Researcher: What is the starting design, and how does it sit? We have an 86-residue minibinder against S-adenosylmethionine tRNA ribosyltransferase from the Bacteroidota/Chlorobiota group, possibly just one domain of it.

The target sequence is MDISSTILSTAAKRGPDKSTCPSEIARMLFPNDWRKHMKAVLDTAIELHRQGKVVITQKGIPVDVDHIKGPVRIKIRE

The starting binder is GSVESFRGYFFKDFTVSLREVEVKVEGDIVILKVLGKTYEAPKENYEPENDNYMLFEIKRPDGKTIFIEVIRESEDKVLVLIWVPQ

This is the structural model for those sequences.
Amino acid sequence: MDISSTILSTAAKRGPDKSTCPSEIARMLFPNDWRKHMKAVLDTAIELHRQGKVVITQKGIPVDVDHIKGPVRIKIRE
Amino acid sequence: GSVESFRGYFFKDFTVSLREVEVKVEGDIVILKVLGKTYEAPKENYEPENDNYMLFEIKRPDGKTIFIEVIRESEDKVLVLIWVPQ
Repeated sequence: MDISSTILSTAAKRGPDKSTCPSEIARMLFPNDWRKHMKAVLDTAIELHRQGKVVITQKGIPVDVDHIKGPVRIKIRE
Repeated sequence: GSVESFRGYFFKDFTVSLREVEVKVEGDIVILKVLGKTYEAPKENYEPENDNYMLFEIKRPDGKTIFIEVIRESEDKVLVLIWVPQ
């Protein structure tokens, strides 16, 4: 039930050419109240990005993780 | 409730049947119709190999941007998230 592991396994299953998103991860882990966990999921994805494990994109373009505006996708970076 | 994703946005969401969502490509724009409302955005799909996801970026006359995510949850259900700046 770890957010980090769920992001990584889901992104890895999708492969580098596809993606997942915070709402998908939140709904998998917290189906009854996923909306309030969206921030925690995004924050975890940002940490994984800083560790070099994922890429966070919007419209296929890597975002500036310090200035995210709106929804993002998460891709494996292996 | 409202959830702030980052930097002044909140979203609202609803689940509809696939039949209640219409997406049309007309030239350089994509038209989304859902729940009696019509939205237009540039023909941009940042995940063309992912049939289960579309992102619409809609710039309003006041200079603010609305994002609409359309996520296919199952064979006949679609989750729609509308991201509105605060």

Modeller: Every structure and outcome here is a computational prediction, not an assay result. The binder lays its strands across the target's helices and loops. Binder Phe11 rests on target Trp34, Arg35 and Met38, binder Phe67 on Gln58 and the Lys69 to Pro71 loop, and binder Trp83 bridges Met38 and Pro71. Acidic binder side chains pair with target Arg27, Arg35, Lys59 and Arg73.

Substitutions are always in the binder, and the residues they touch are the target's. Each design is built on and compared with the working design, the best so far.

Researcher: What do E47I, L55V and F67N do together?

Modeller: Glu47 hydrogen-bonds to Ser19 and pairs with Arg73, Leu55 grazes Gln58, Lys59 and Pro71, and Phe67 covers the loop patch. The design scores far below the start. The binder shifts, Ile47 meets Lys59, Val55 loses touch and Asn67 keeps only Pro71. Losing both a ring and a salt bridge probably hurts.

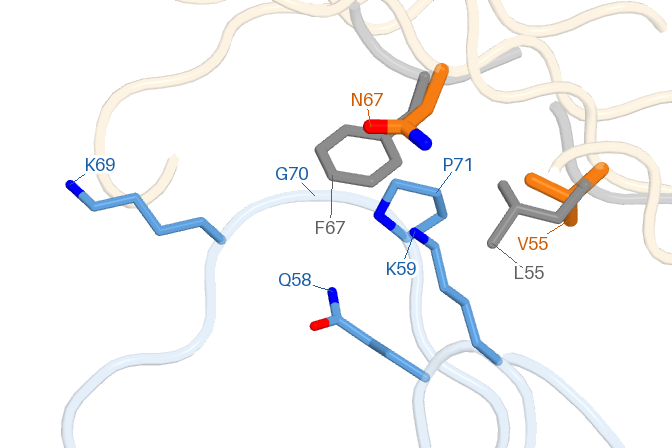
F67N and L55V near target Gln58 and Pro71, with old side chains gray, new ones orange and target residues blue. Each close-up shows one of several predicted models, with close polar atoms joined by dashes; the text counts only contacts that most of the models share.

Researcher: And F11Q alone?

Modeller: Phe11 lies against Trp34, Arg35 and Met38. With glutamine, the design scores far below the start. Gln11 only brushes those residues, suggesting that this largely nonpolar patch needs a broad hydrophobic face.

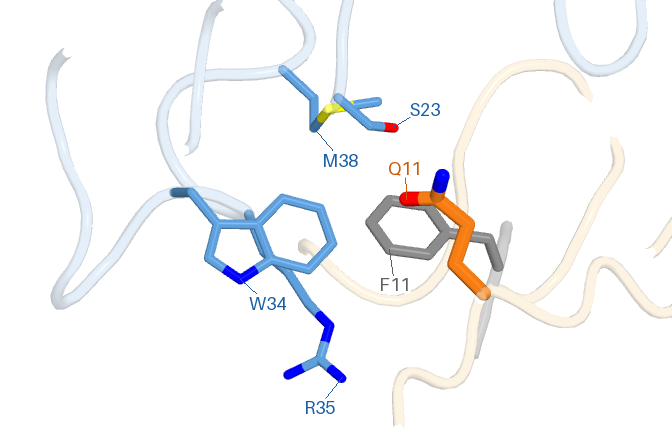
F11Q beside target Trp34, Arg35 and Met38.

Researcher: What about Y9W?

Modeller: Tyr9, on the second strand, leans on Lys69. This scores above the start and becomes the working design. Trp9 reaches Gly70 too, probably because its larger ring can cover the backbone that glycine leaves exposed. Binder Glu47 also gains hydrogen bonds to the backbone of Lys59 and Gly60.

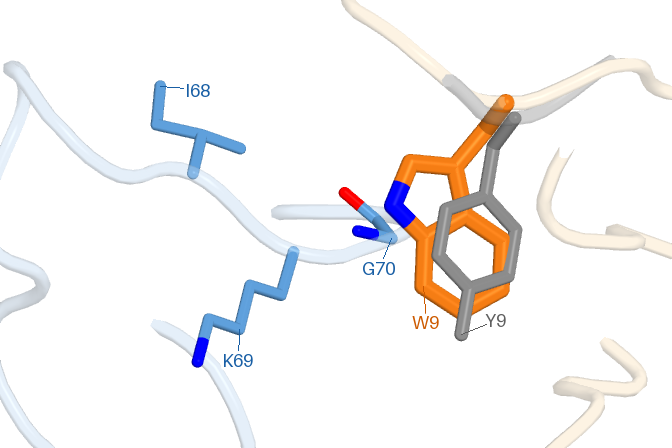
Y9W beside target Ile68, Lys69 and Gly70.

Researcher: How do R7N, E47L and L55P fare?

Modeller: Arg7 forms a salt bridge with Asp43, Glu47 makes those backbone bonds, and Leu55 sits lightly near Pro71. The combination scores far below the working design. Asn7 finds Ile68 and the Gly70 backbone, but Leu47 and Pro55 hold nothing steadily. Proline may also disrupt its strand, since it lacks a backbone hydrogen-bond donor.

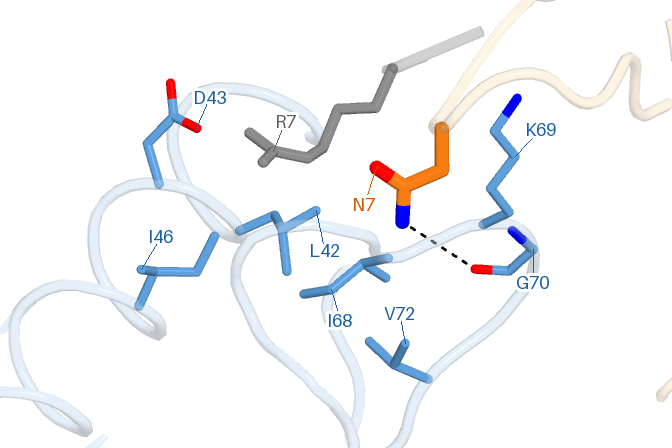
R7N near target Asp43, Ile68 and Gly70.

Researcher: Suppose we take N45K, E47P and F67L.

Modeller: The loop residues Asn45 and Glu47 both hydrogen-bond to Lys59, while Phe67 covers Gln58, Gly70 and Pro71. Together the substitutions score far below the working design. Both loop positions let go, and Leu67 reaches only Pro71. Either loss could be responsible.

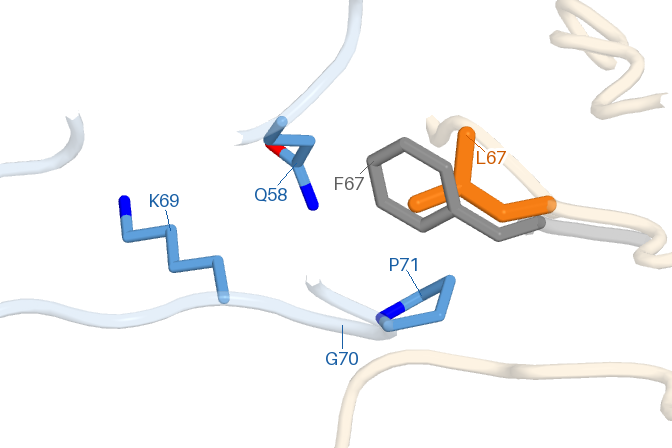
F67L near target Gln58, Gly70 and Pro71.

Researcher: What happens with R7V, W9Q, D13L and E57D?

Modeller: Arg7, Asp13 and Glu57 pair with Asp43, Arg35 and Lys59 respectively, and Trp9 covers Lys69 and Gly70. The result scores far below the working design, with the binder repositioned. Asp57 keeps its salt bridge, but Val7 and Leu13 cannot. Gln9 trades ring packing for a hydrogen bond to the Gly70 backbone, which seems too little compensation.

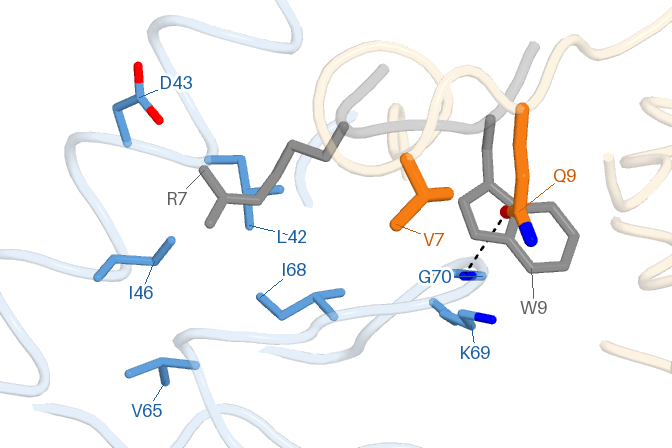
R7V and W9Q near target Asp43, Ile68, Lys69 and Gly70.

Researcher: Does F10R matter?

Modeller: Phe10 has no stable contact with the target. The design scores about level with the working design, which stays. Arg10 finds no partner either. Neighbouring side chains on a strand point opposite ways, so this one probably faces away.

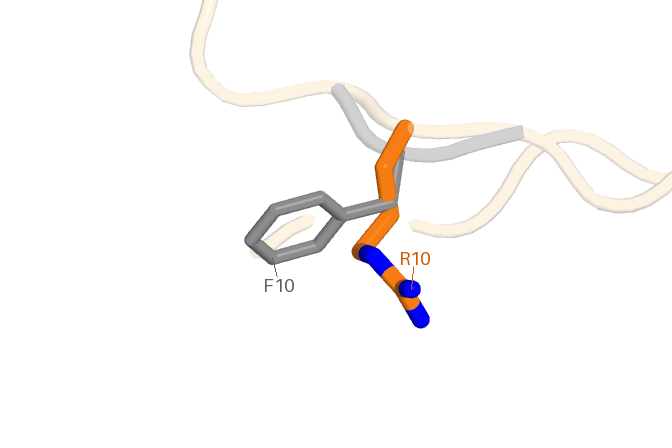
F10R, with no target residue close enough to draw.

Researcher: And L81E?

Modeller: Leu81, on the last strand, only skims Ser23, Trp34 and Met38. The substitution scores far below the working design. Glu81 does hydrogen-bond to Ser23, but moving a charge out of water into nonpolar surroundings likely costs more than that bond repays.

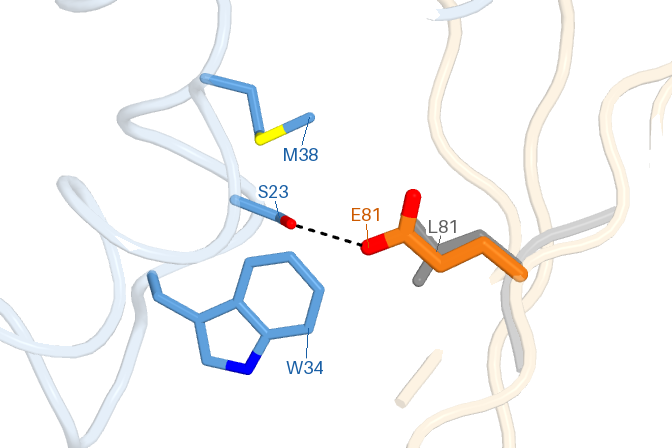
L81E beside target Ser23, Trp34 and Met38.

Researcher: What does the charge reversal R7E do?

Modeller: Arg7 pairs with Asp43 from a loop. Reversing it scores below the working design. Glu7 puts a negative charge near Asp43, so attraction presumably turns into repulsion.

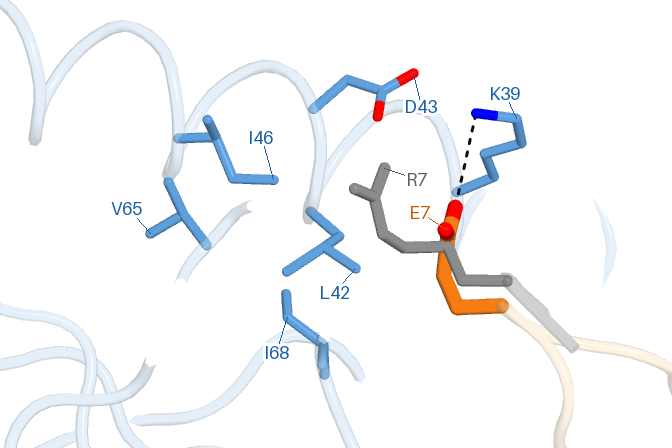
R7E near target Leu42, Asp43 and Ile68.

Researcher: Consider E4K, E44A, N45K and E47L.

Modeller: Glu4 rests on Arg35, Glu44 grazes Lys59, and Asn45 and Glu47 hydrogen-bond to it. This set scores below the working design. None of the new residues keeps a lasting contact. Removing three acids and adding two lysines probably suits this positively charged surface poorly.

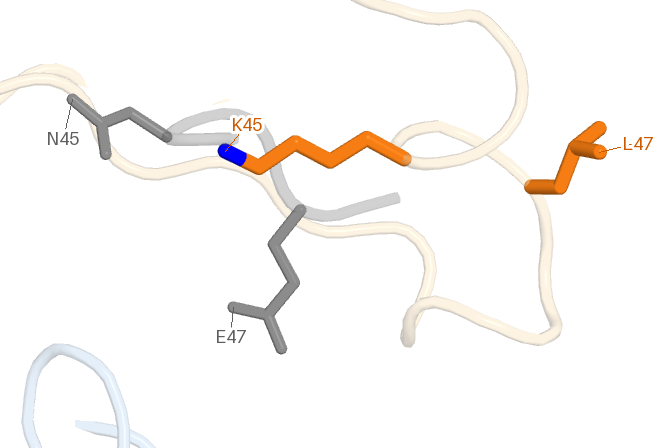
E47L and N45K, with the old binder laid onto the new pose and no target residue near enough to draw.

Researcher: What about F67Q, E73Q and W83V?

Modeller: Phe67 and Trp83 flank Pro71, and Glu73 pairs with Arg27. The design scores far below the working design. No reliable placement emerges, so I cannot describe new contacts. Removing two large rings at once is a plausible cause.

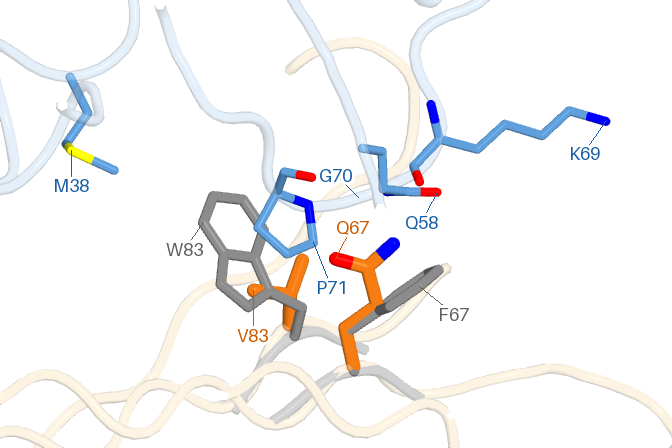
F67Q and W83V laid onto the earlier design's pose, near target Met38, Gln58 and Pro71.

Researcher: How about S2N, F6W, R7A and L81A?

Modeller: Ser2 brushes Arg35, Phe6 sits against Met38, Lys39 and Leu42, Arg7 pairs with Asp43, and Leu81 skims Trp34. These score below the working design. Asn2 settles on Arg35 and Trp6 on Leu42 and Ile68, but the alanines give up a salt bridge and some hydrophobic filling, perhaps outweighing those contacts.

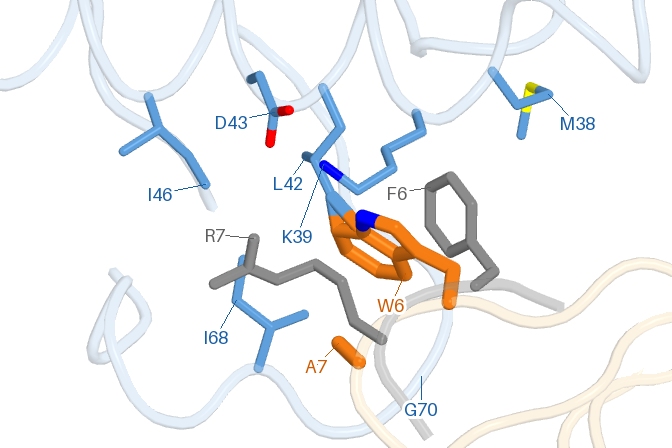
F6W and R7A near target Leu42, Asp43 and Ile68.

Researcher: And E4A, F11L, E49A and L81D?

Modeller: Glu4 touches Arg35, Phe11 and Leu81 face Trp34 and Met38, and Glu49 engages Ser19 and Arg73. This design scores far below the working design. Ala4 still touches Arg35, but Leu11 keeps only Met38, Ala49 loses its polar bonds, and Asp81 brings charge near Trp34. That fits the single substitutions at 11 and 81, without isolating a cause.

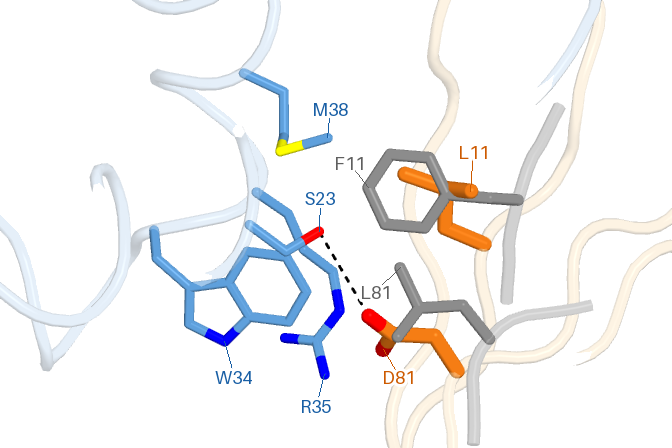
F11L and L81D near target Trp34, Arg35 and Met38.

Researcher: What comes of F6M, R7K and Y53E?

Modeller: Phe6 lies along the helix bearing Leu42, Arg7 pairs with Asp43, and Tyr53 rests on Arg73. The trio scores below the working design. Met6 retains Met38 and Leu42, Lys7 misses the salt bridge despite its charge, and Glu53 moves to Cys21. Binder Glu49 also parts from Arg73, so weaker coverage of that arginine may contribute.

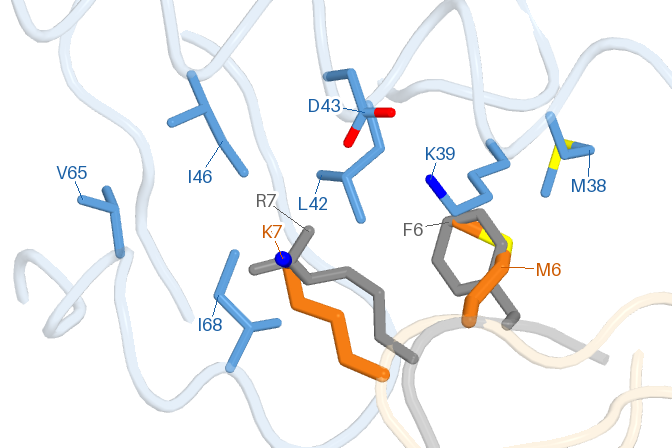
F6M and R7K near target Met38, Leu42 and Asp43.

Researcher: What of N45S, L55F and F67Y?

Modeller: Asn45 hydrogen-bonds to Lys59, Leu55 grazes it, and Phe67 covers Gln58, Gly70 and Pro71. The outcome is a score below the working design. Tyr67 keeps those contacts and Phe55 packs more fully, while Ser45 lets go and binder Glu47 loses its bond to Gly60. The added packing apparently does not make up the difference.

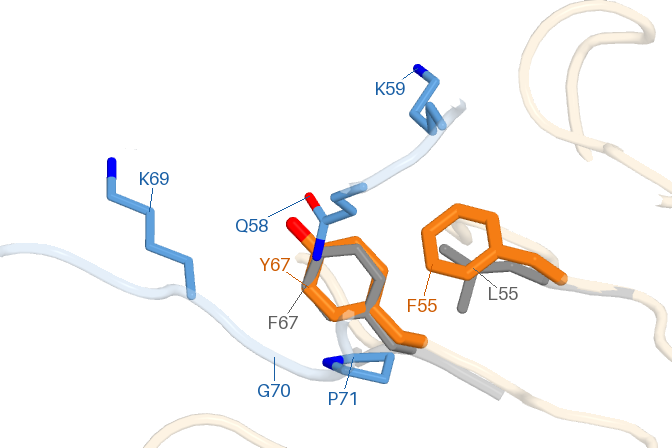
F67Y and L55F beside target Gln58, Lys59 and Pro71.

Researcher: And W83M on its own?

Modeller: Trp83 spans Met38 and Pro71. Methionine there scores far below the working design. It reaches only Pro71, while binder Phe11 loses Met38 and binder Phe67 loses Gln58. The broad indole probably both links the two patches and supports the other rings.

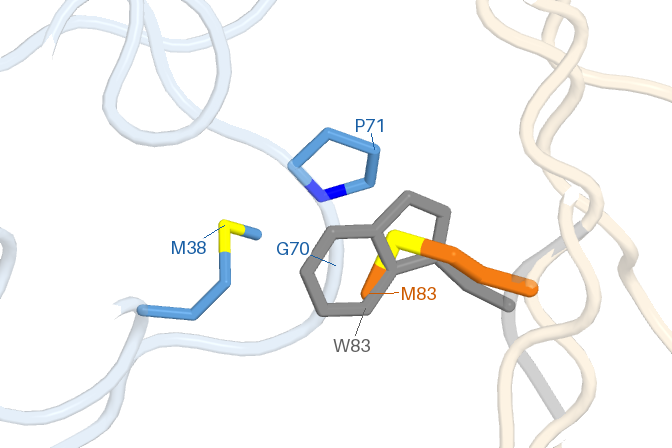
W83M near target Met38, Gly70 and Pro71.

Researcher: How do E4Y, E44K, L55Y and E69W turn out?

Modeller: Glu4 touches Arg35, Glu44 and Leu55 graze Lys59, and Glu69 lies against Pro71. The design scores far below the working design, and its position on the target is uncertain. Crowding around Pro71 or the loss of three acids might explain it, but there are no dependable contacts to check.

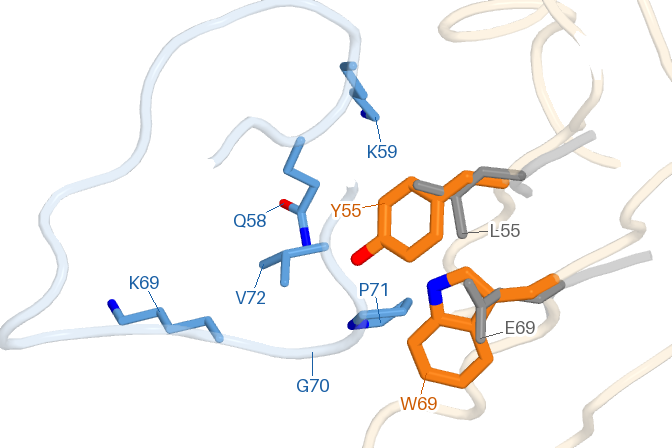
L55Y and E69W laid onto the earlier design's pose, near target Gln58, Lys59 and Pro71.

Researcher: What about F6M, N52G and L79Y?

Modeller: Phe6 contacts Met38, Lys39 and Leu42, Asn52 sits free of the target in a loop, and Leu79 touches Arg27. This scores above the working design and replaces it. Met6 and Tyr79 keep the same partners. Binder Asn50 gains a bond to the Asp17 backbone and binder Asp51 meets Lys18, while binder Glu49 releases Ser19 and Arg73. Glycine may let that loop resettle, and tyrosine can lie well against arginine, but no single substitution can take the credit.

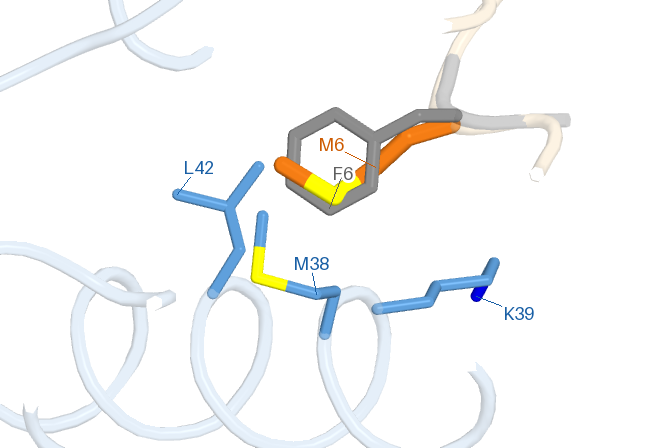
F6M beside target Met38, Lys39 and Leu42.

Researcher: And V3Y, S5G, L32A and I71V?

Modeller: Val3, Ser5 and Leu32 have no regular target contact, and Ile71 skims Cys21, Ser23 and Arg27. The design scores above the working design, so all four are kept. Tyr3 now lies on Arg35 and Lys36, Gly5 brushes the same helix, Ala32 stays clear and Val71 changes little. Binder Asn50 gains hydrogen bonds to Ser19, although binder Arg7 loses its salt bridge. Tyr3 is a plausible contributor, but it is not tested alone.

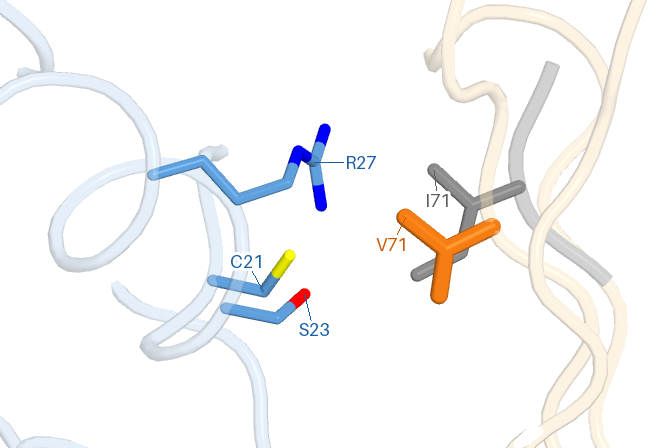
I71V near target Cys21, Ser23 and Arg27.

Researcher: Which design is best overall?

Modeller: That one, carrying V3Y, S5G, F6M, Y9W, L32A, N52G, I71V and L79Y. It scores far above the start, with a confidently predicted interface.

Its sequence is GSYEGMRGWFFKDFTVSLREVEVKVEGDIVIAKVLGKTYEAPKENYEPENDGYMLFEIKRPDGKTIFIEVVRESEDKVYVLIWVPQ

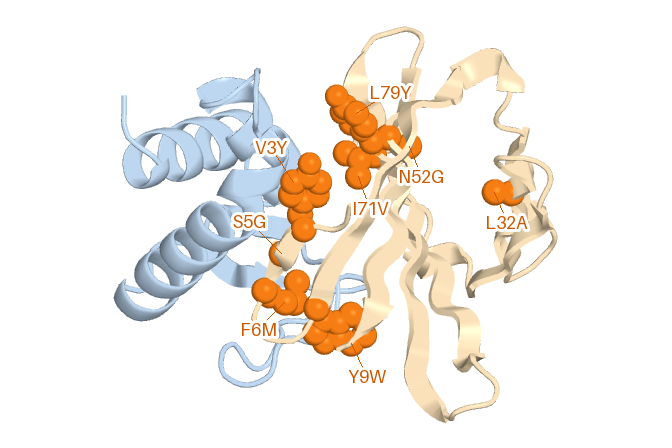
The final complex, with the target pale blue, the binder pale orange and side chains that differ from the start as orange spheres.

Researcher: So what does this target want from a binder?

Modeller: The predictions favor broad aromatic side chains at the centre: binder Phe11 on target Trp34, Arg35 and Met38, Trp83 between Met38 and Pro71, and Trp9 over Lys69 and Gly70. Single substitutions support each. Binder Phe67 on Gln58 and Pro71 looks important too, though it only ever changes alongside other residues.

Around that core, they favor acids at binder positions 13, 47 and 57, facing target Arg35, Arg73 and Lys59, and a hydrogen-bonding Asn50 by Ser19. Tyrosines at binder positions 3, 53 and 79 lie against target arginines in the best design, while position 10 tolerates arginine.

They disfavor smaller replacements for the central rings, an acid in place of binder Leu81, and stripping the polar side chains from binder positions 45 and 47. Position 7 can do without its salt bridge, but should avoid a negative charge beside target Asp43.